# A nanobody against RNA polymerase sigma-70 region 4

A tryptophan, set in a short loop between helices, is the most distinctive residue of this site on the RNA polymerase sigma-70 region 4 domain-containing protein from Kribbella. Leucines, acidic side chains and arginines share the surface with it.

Target sequence: MSYDRALVEHLLPTLWDPGAVYGVPVPTAPPADMPKGSTNKKEGNVLFAHLADIRAGWFETDLTDNERRALLLRFGLDWTESEIATNQGTSQSRISVRLYTGVGKIVAQLNGGEFVEDAA

Starting nanobody sequence: QVQLVESGGGSAQPGGSLRLSCAVSGSDFSISMAGWFRQAPGKQRELVARISARRGKINYADSVKGRFTISRDNGWNTVYLQSNSLKPEDSAVYYCNVMELDDENLLILQYWGQGTQVTVSS

In silico complex, binder last:
Amino acid sequence: MSYDRALVEHLLPTLWDPGAVYGVPVPTAPPADMPKGSTNKKEGNVLFAHLADIRAGWFETDLTDNERRALLLRFGLDWTESEIATNQGTSQSRISVRLYTGVGKIVAQLNGGEFVEDAA
Amino acid sequence: QVQLVESGGGSAQPGGSLRLSCAVSGSDFSISMAGWFRQAPGKQRELVARISARRGKINYADSVKGRFTISRDNGWNTVYLQSNSLKPEDSAVYYCNVMELDDENLLILQYWGQGTQVTVSS
């Protein structure tokens, strides 16, 4: 278990953005001109584990609907915090806290269920 | 049922141009983002260009920046990719992608076209 906020924030867009390295599985066999078990196998396995973990974290973490919506808008659609605040009828500073709390909950879920930091 | 149909692909000479179109039909939902991806044989699918509906923010792959232009009509019924100064390495199947926010179910729905082949002579 080695997830922190920065890693979770880098992985969240992969849930929705096909250009964020998510999409095509790494083949189990290399191309014919490469040795079996060749380069990038270890890095590819770590990437798949991260992609699987962030997907599980997204669905398994007990986020409120407002936290889930804010994260989806911020990381899936690249909305600014001000735009999310308008959508949720609140202030940008409340959205900043909501995003921080949501990411923190996901980090805790991925690291075994302990909430690492609350947005106090 | 949202359907995406690409057109405008084909063969070109190096330095030539093609205009790809993606016709979007059947949507009752607002498009949040649209893009073009491409995939050459034996390679991973890669982003070519993307445009956000809300801010009009545009992103291009470094390999096409300055040569390709993504655009759309006012109603988002058609998304375009103007592909200029074509090179043999631009040869690929080009796919249109559209993302739609399903706010009620807290989902981002993605739709893909079936692709259009672009072939640039070497």

All structures here were modelled, so every effect on binding is a prediction rather than a measurement. Residues are numbered sequentially along each chain, not by an antibody scheme.

In the starting model, the binder's CDR3 laid Met99, Leu101 and Ile108 over a hydrophobic patch formed by target Trp16, Leu72, Leu73 and Leu77. CDR1 also touched target Leu77. The basic CDR2 residues Arg54, Arg55 and Lys57 faced target Asp78 and Glu83, which flank the loop tryptophan, Trp79.

## 1. D103Y/L106D

The candidate D103Y/L106D ranked lower than the starting design. In CDR3, Asp103 had formed a salt bridge with target Arg69, while Leu106 had rested against target Asp65, Arg68 and Arg69. The new tyrosine lay against that same Arg69 and hydrogen-bonded to target Asn87, and the new aspartate took over the salt bridge. The leucine's packing went unreplaced, which may explain the decline, although neither substitution was tested alone.

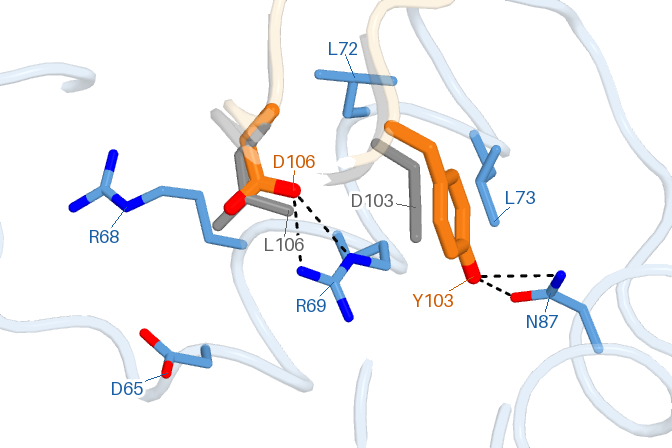
D103Y/L106D near target Asp65, Arg68, Arg69 and Asn87, with old side chains in gray, new ones in orange and target residues in blue. These views use one predicted model apiece and draw its polar contacts as dashes; some don't hold up in repeat predictions, and the text doesn't count them.

## 2. K57R

K57R left predicted binding about the same. In CDR2, lysine had paired with target Asp78; arginine hydrogen-bonded to that residue's backbone and paired with target Glu83 instead. Exchanging one acidic partner for another appeared to be an even trade, and the starting design was retained.

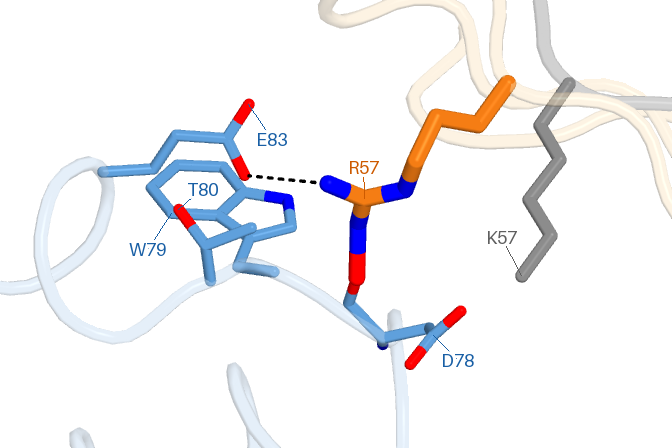
K57R beside target Asp78, Trp79, Thr80 and Glu83.

## 3. R55A/D103Y

R55A/D103Y was predicted to bind worse than the starting design. Binder Arg55 had formed salt bridges with target Asp78 and Glu83, as binder Asp103 had with target Arg69. Neither alanine nor tyrosine offers a charge for such pairing. The candidate could not be placed reliably on the target, however, so its contacts and the cause of the decline remained unknown.

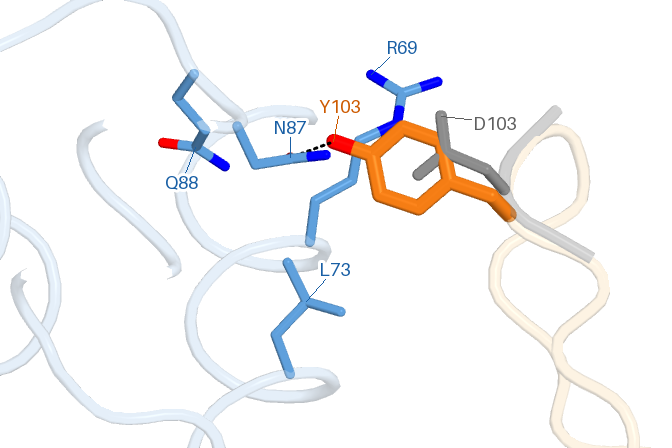
D103Y with target Arg69, Leu73, Asn87 and Gln88.

## 4. L106A/Q110M

The CDR3 pair L106A/Q110M underperformed the starting design in silico. Alanine reached only target Arg68, giving up the leucine's contacts with Asp65 and Arg69. Methionine touched target Pro18 but lacked the glutamine's hydrogen bond to the backbone of target Trp16. Either loss could have mattered, and a new bond from the backbone of binder Asp103 to target Arg69 apparently did not compensate.

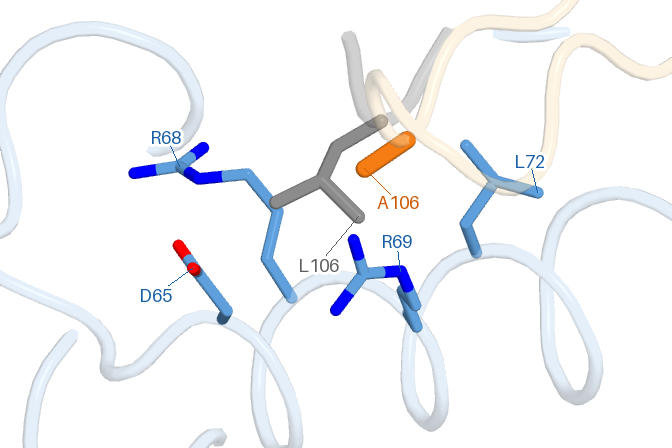
L106A facing target Asp65, Arg68, Arg69 and Leu72.

## 5. R54T/M99V

R54T/M99V ranked far lower than the starting design. Arg54 in CDR2 had lain against target Trp79 and paired with Glu83, while Met99 in CDR3 had touched target Trp16. Both replacements are shorter and branch close to the backbone, which limits their reach. No dependable model of the complex emerged, so the large drop could not be traced to either position.

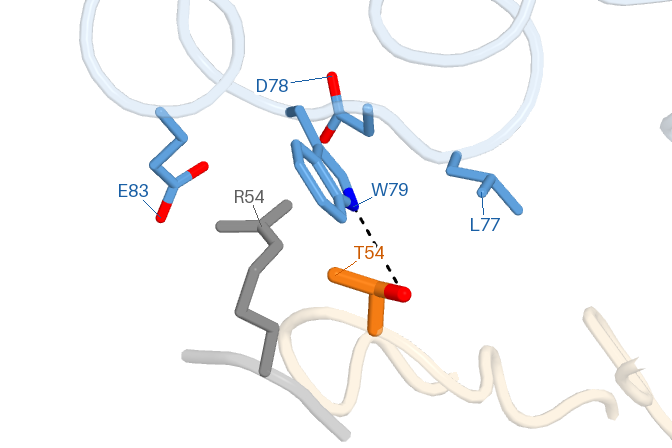
R54T near target Leu77, Asp78, Trp79 and Glu83.

## 6. M33V/L106Y

Relative to the starting design, M33V/L106Y was expected to reduce affinity sharply. Met33 in CDR1 had contacted target Leu77, and Leu106 in CDR3 had fitted against the target helix bearing Asp65, Arg68 and Arg69. Valine may have been too short or tyrosine too bulky, but the binding geometry was too uncertain to tell.

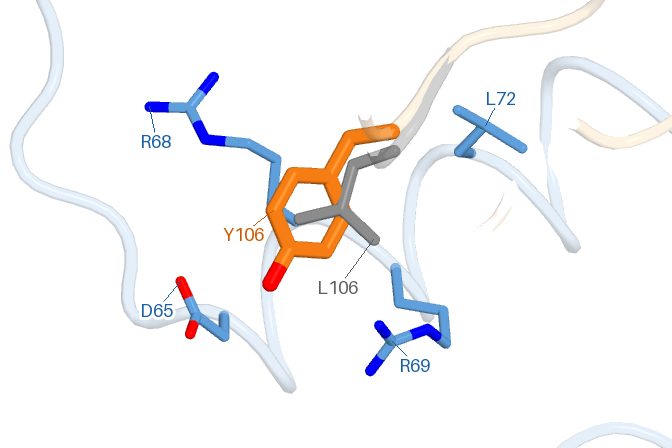
L106Y alongside target Asp65, Arg68, Arg69 and Leu72.

## 7. M99K

M99K was predicted to bind better than the starting design and became the best design so far. Like the methionine before it, this CDR3 lysine leaned on target Trp16, but it also hydrogen-bonded to that residue's backbone and touched target Leu77. Lysine combines a hydrocarbon stem with a hydrogen-bond donor at its tip, which plausibly suited a hydrophobic patch edged by an exposed backbone carbonyl.

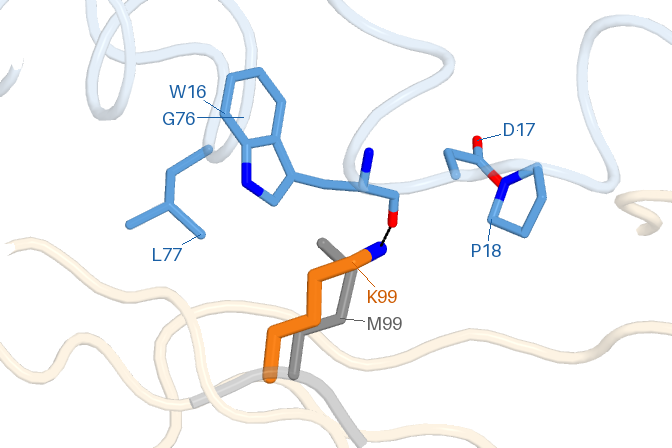
M99K among target Trp16, Asp17, Pro18, Gly76 and Leu77.

## 8. R55Y/I108Y

Adding R55Y/I108Y to the M99K design was predicted to diminish binding greatly. Binder Arg55 had paired with target Glu83, and binder Ile108 had nestled among target Trp16, Leu72, Gly76 and Leu77. A large ring with a polar tip might fit poorly in that nonpolar space. This remained conjecture, because the substitutions came together and the candidate had no trustworthy placement.

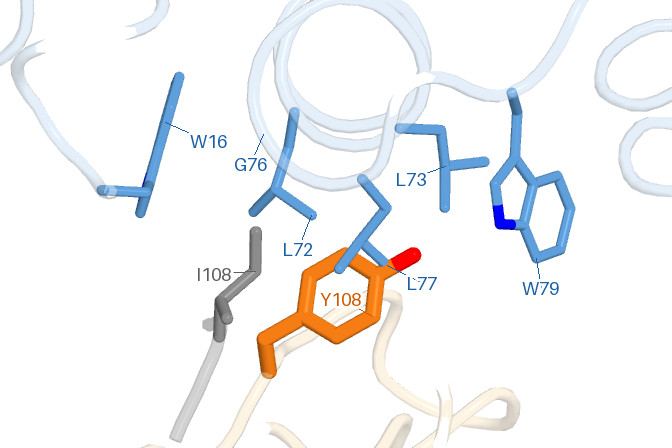
I108Y, with the variant laid onto the earlier design's pose, among target Trp16, Leu72, Gly76 and Leu77.

## 9. R54V/L101F

R54V/L101F outperformed the M99K design in silico, and both substitutions were carried forward. In CDR2, valine preserved the arginine's packing against target Trp79 and Glu83 without its salt bridge. In CDR3, phenylalanine kept the leucine's contacts with target Leu73 and Leu77 and extended to Arg69. Binder Arg50 also gained a salt bridge to target Asp78.

The broader ring may have covered the helix more fully, though its contribution was not isolated. A positive charge at binder position 54 was evidently dispensable in this setting.

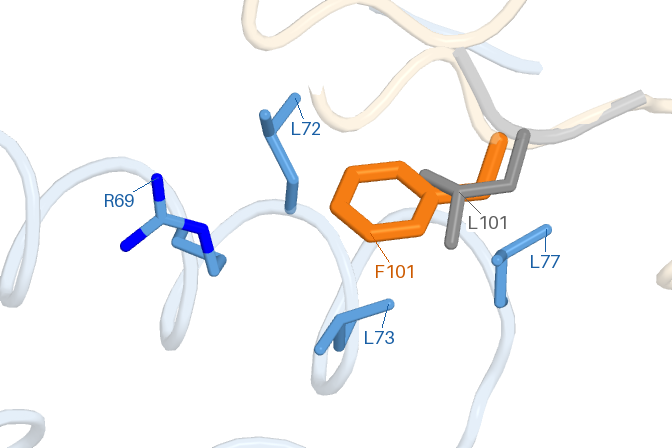
L101F against target Arg69, Leu72, Leu73 and Leu77.

## 10. L107G

L107G ranked lower than candidate 9, the best design so far. This CDR3 position only grazed target Leu72 with either residue, so direct contacts did not explain the result. Glycine may have loosened the loop between binder Leu106 and Ile108. Elsewhere, the salt bridge to target Asp78 passed from binder Arg50 to Arg55.

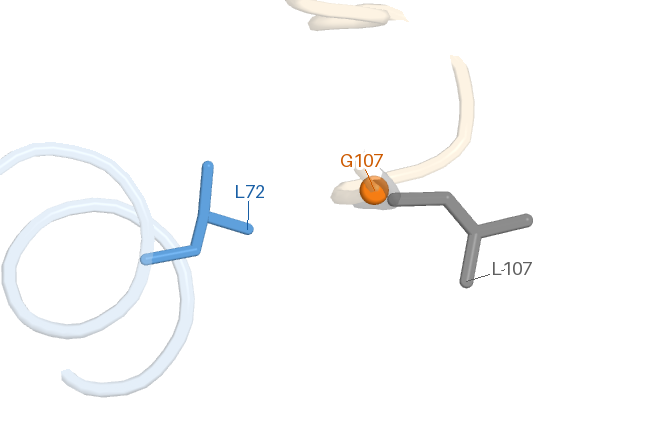
L107G next to target Leu72.

## 11. M33N/K57R

M33N/K57R was expected to enhance affinity over candidate 9 and replaced it as the best design so far. In CDR1, methionine had simply rested on target Leu77. Asparagine kept that contact and added hydrogen bonds to the target's Leu77 backbone and Trp79. Binder Arg57 exchanged the lysine's salt bridge with target Asp78 for a bond to its backbone, lay along Thr80 and paired with Glu83.

The wider interface shifted too. Binder Ser32 reached target Trp79, and the framework backbone at Gln44 and Arg45 bonded to target Tyr22 and Gly19, respectively. Binder Lys99 lost its bond to target Trp16, and binder Phe101 left target Leu77. Since K57R alone had been neutral in the starting design, the asparagine, whose amide can both donate and accept hydrogen bonds, was the likelier source of the gain.

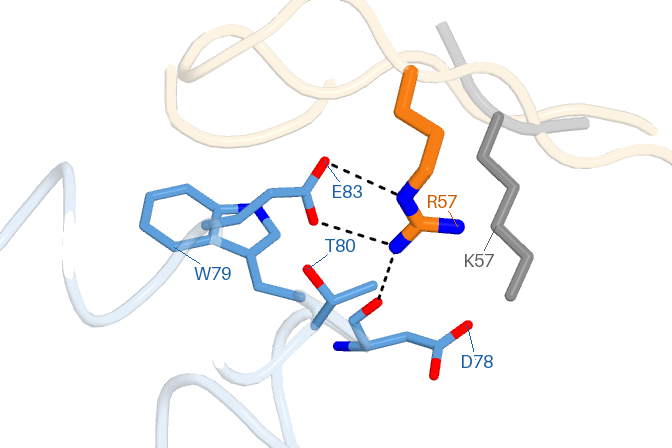
K57R with target Asp78, Trp79, Thr80 and Glu83.

## 12. N33D/F101Y

N33D/F101Y was predicted to bind worse than candidate 11. Aspartate in CDR1 lost the hydrogen bonds to target Leu77 and Trp79 and scarcely met the leucine. Unlike an amide, a carboxylate cannot donate to a backbone carbonyl, which offers one explanation. The CDR3 tyrosine may also have contributed, as it traded contact with target Arg69 for Leu77. Binder Lys99 gained bonds to the target backbone, apparently without making up the difference.

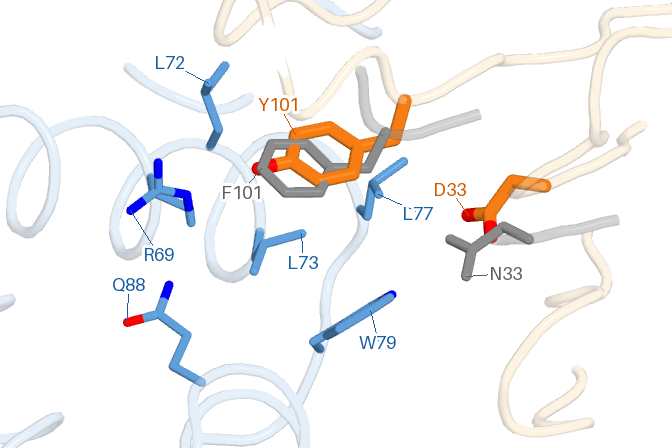
N33D/F101Y near target Arg69, Leu72, Leu73, Leu77 and Trp79.

## 13. R57Q/N59Q

The CDR2 pair R57Q/N59Q underperformed candidate 11 in silico. Binder Gln57 still touched target Glu83 but lacked the arginine's salt bridge, its bond to the target Asp78 backbone and its contact with Thr80. Binder position 59 merely brushed target Asp78 before and after, so removal of the long, charged arginine was the more probable cause.

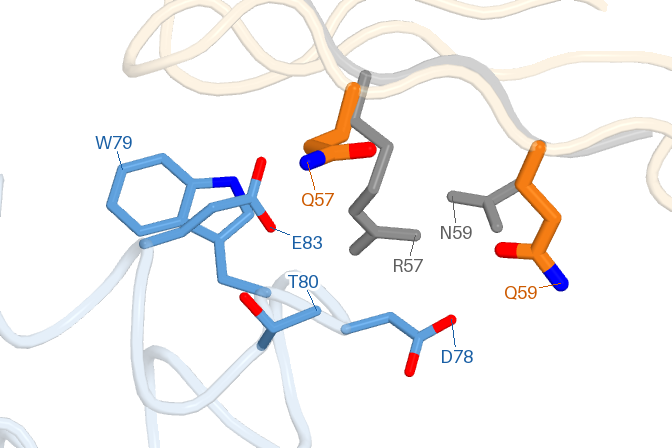
R57Q/N59Q beside target Asp78, Trp79, Thr80 and Glu83.

## 14. F29G/S52I

F29G/S52I ranked about level with candidate 11 and was not kept. Position 29 in CDR1 made no lasting target contact with either residue. In CDR2, Ser52 had only skimmed target Trp79 and Glu83, whereas isoleucine settled against Asp78 and Trp79. Binder Asn59 and Lys99 gained polar contacts, but Ser32 and Arg57 lost some of their packing, so the changes may have cancelled out.

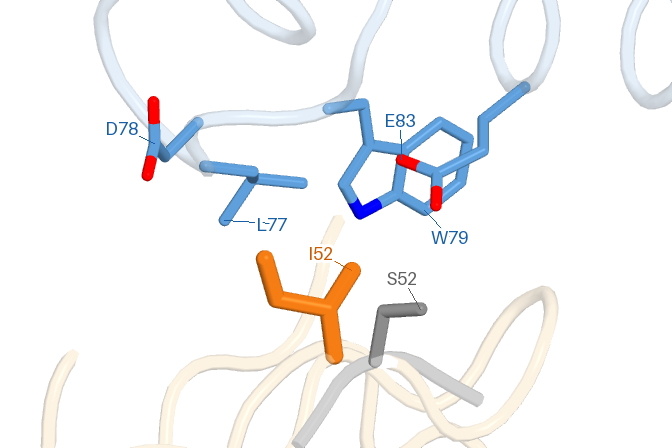
S52I facing target Leu77, Asp78, Trp79 and Glu83.

## 15. S32T

S32T was predicted to bind far worse than candidate 11. Serine in CDR1 had touched both target Leu77 and Trp79, while threonine retained only the leucine. Neighbouring binder Asn33 lost its hydrogen bond to target Trp79, and the framework's backbone bonds to target Gly19 and Tyr22 disappeared. A single added methyl group seemed enough to shift the nanobody's seating, suggesting that there was little room here.

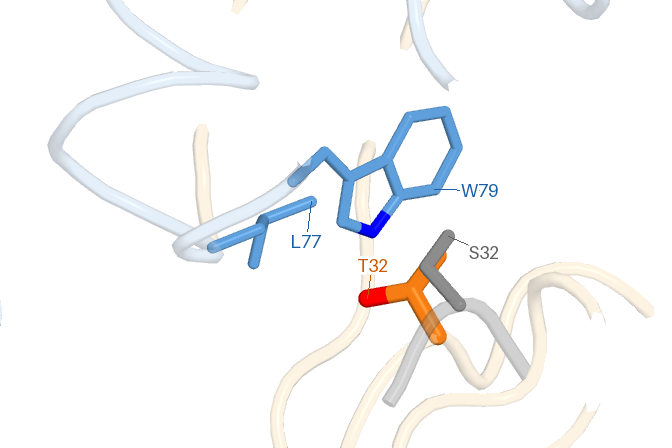
S32T next to target Leu77 and Trp79.

## 16. N33W/V54Y

With N33W/V54Y, the nanobody ranked far lower than candidate 11. The CDR1 tryptophan kept the bond to the target Leu77 backbone but not the one to Trp79. The CDR2 tyrosine preserved the valine's contacts and added a bond to the backbone of target Glu83. Meanwhile, binder Ser32 parted from target Trp79 and the framework lost its backbone bonds to the target. One or both bulky rings may have displaced the surrounding interface.

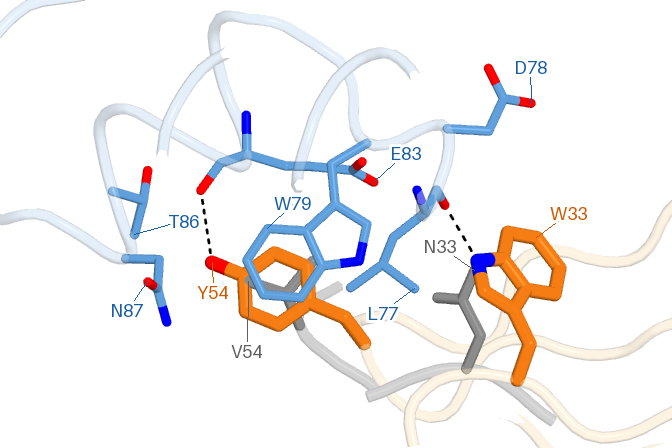
N33W/V54Y among target Leu77, Asp78, Trp79, Glu83 and Thr86.

## 17. R55S/I58T

R55S/I58T made little difference to predicted affinity, and candidate 11 remained the best design so far. In CDR2, Arg55 had hydrogen-bonded to target Ser82 and Thr86; serine bonded to target Glu83 instead. Binder position 58 had no consistent contact in either form. Binder Ser52 gained a bond to target Trp79, and binder Lys99 a salt bridge to target Asp17. The arginine thus appeared replaceable when other polar contacts formed.

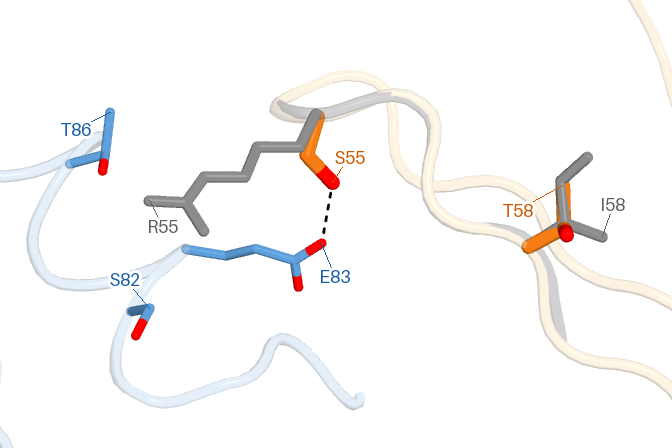
R55S/I58T near target Ser82, Glu83 and Thr86.

## 18. N33I

N33I was expected to reduce affinity relative to candidate 11. Isoleucine in CDR1 still lay against target Leu77 but could not reproduce the hydrogen bonds to its backbone or to target Trp79. Binder Ser32, Arg45 and Arg50 also lost interactions with target Trp79, Gly19 and Asp78, respectively. Because the two side chains are of broadly similar size, this lone substitution suggested that the asparagine's polar amide mattered beyond the space it filled.

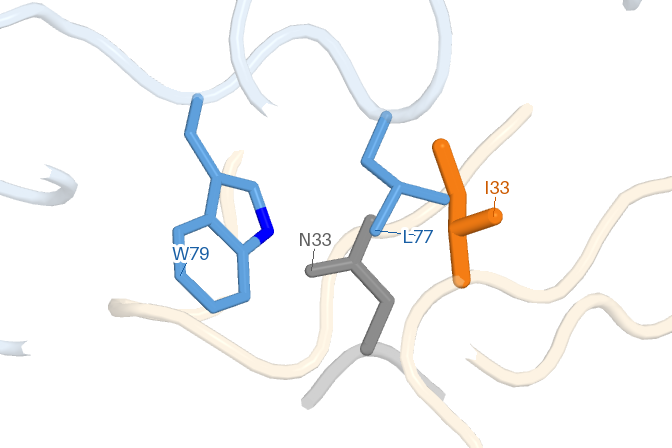
N33I beside target Leu77 and Trp79.

## The resulting design

Candidate 11 was the best design overall. It carried M33N/R54V/K57R/M99K/L101F, ranked far higher than the starting nanobody and had a confidently predicted interface.

Final sequence: QVQLVESGGGSAQPGGSLRLSCAVSGSDFSISNAGWFRQAPGKQRELVARISAVRGRINYADSVKGRFTISRDNGWNTVYLQSNSLKPEDSAVYYCNVKEFDDENLLILQYWGQGTQVTVSS

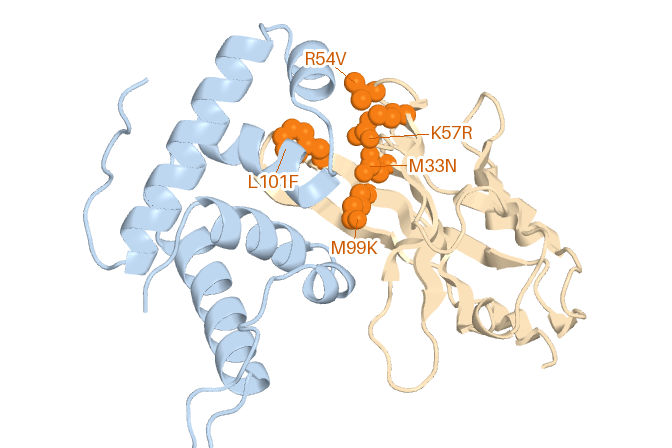
The whole final complex, with the target in pale blue, the binder in pale orange and side chains that differ from the start as orange spheres.

## What this target wants from a binder

The predictions favored a compact, polar CDR1 against target Leu77 and Trp79, with serine at binder position 32 and a hydrogen-bonding asparagine at 33. In CDR2, they favored positive charge toward target Asp78 and Glu83, supplied by Arg50 and Arg57. Valine sufficed at binder position 54, and serine was tolerated at 55, each as part of a pair.

In CDR3, the models favored lysine at 99, at the edge of the hydrophobic patch. The preferred design covered that patch with Phe101 and Ile108, met target Arg69 with Asp103 and Leu106, and bonded to the target Trp16 backbone through Gln110, although these positions were varied only in pairs.

The predictions argued against threonine at binder position 32, isoleucine at 33 and glycine at 107. Less directly, they disfavored aspartate or tryptophan at 33, glutamine at 57, tyrosine at 54, 101, 103 or 108, and every replacement tried for Leu106. Overall, they favored nonpolar cover over the target's leucines, bordered by well-placed hydrogen bonds and salt bridges around its tryptophan loop.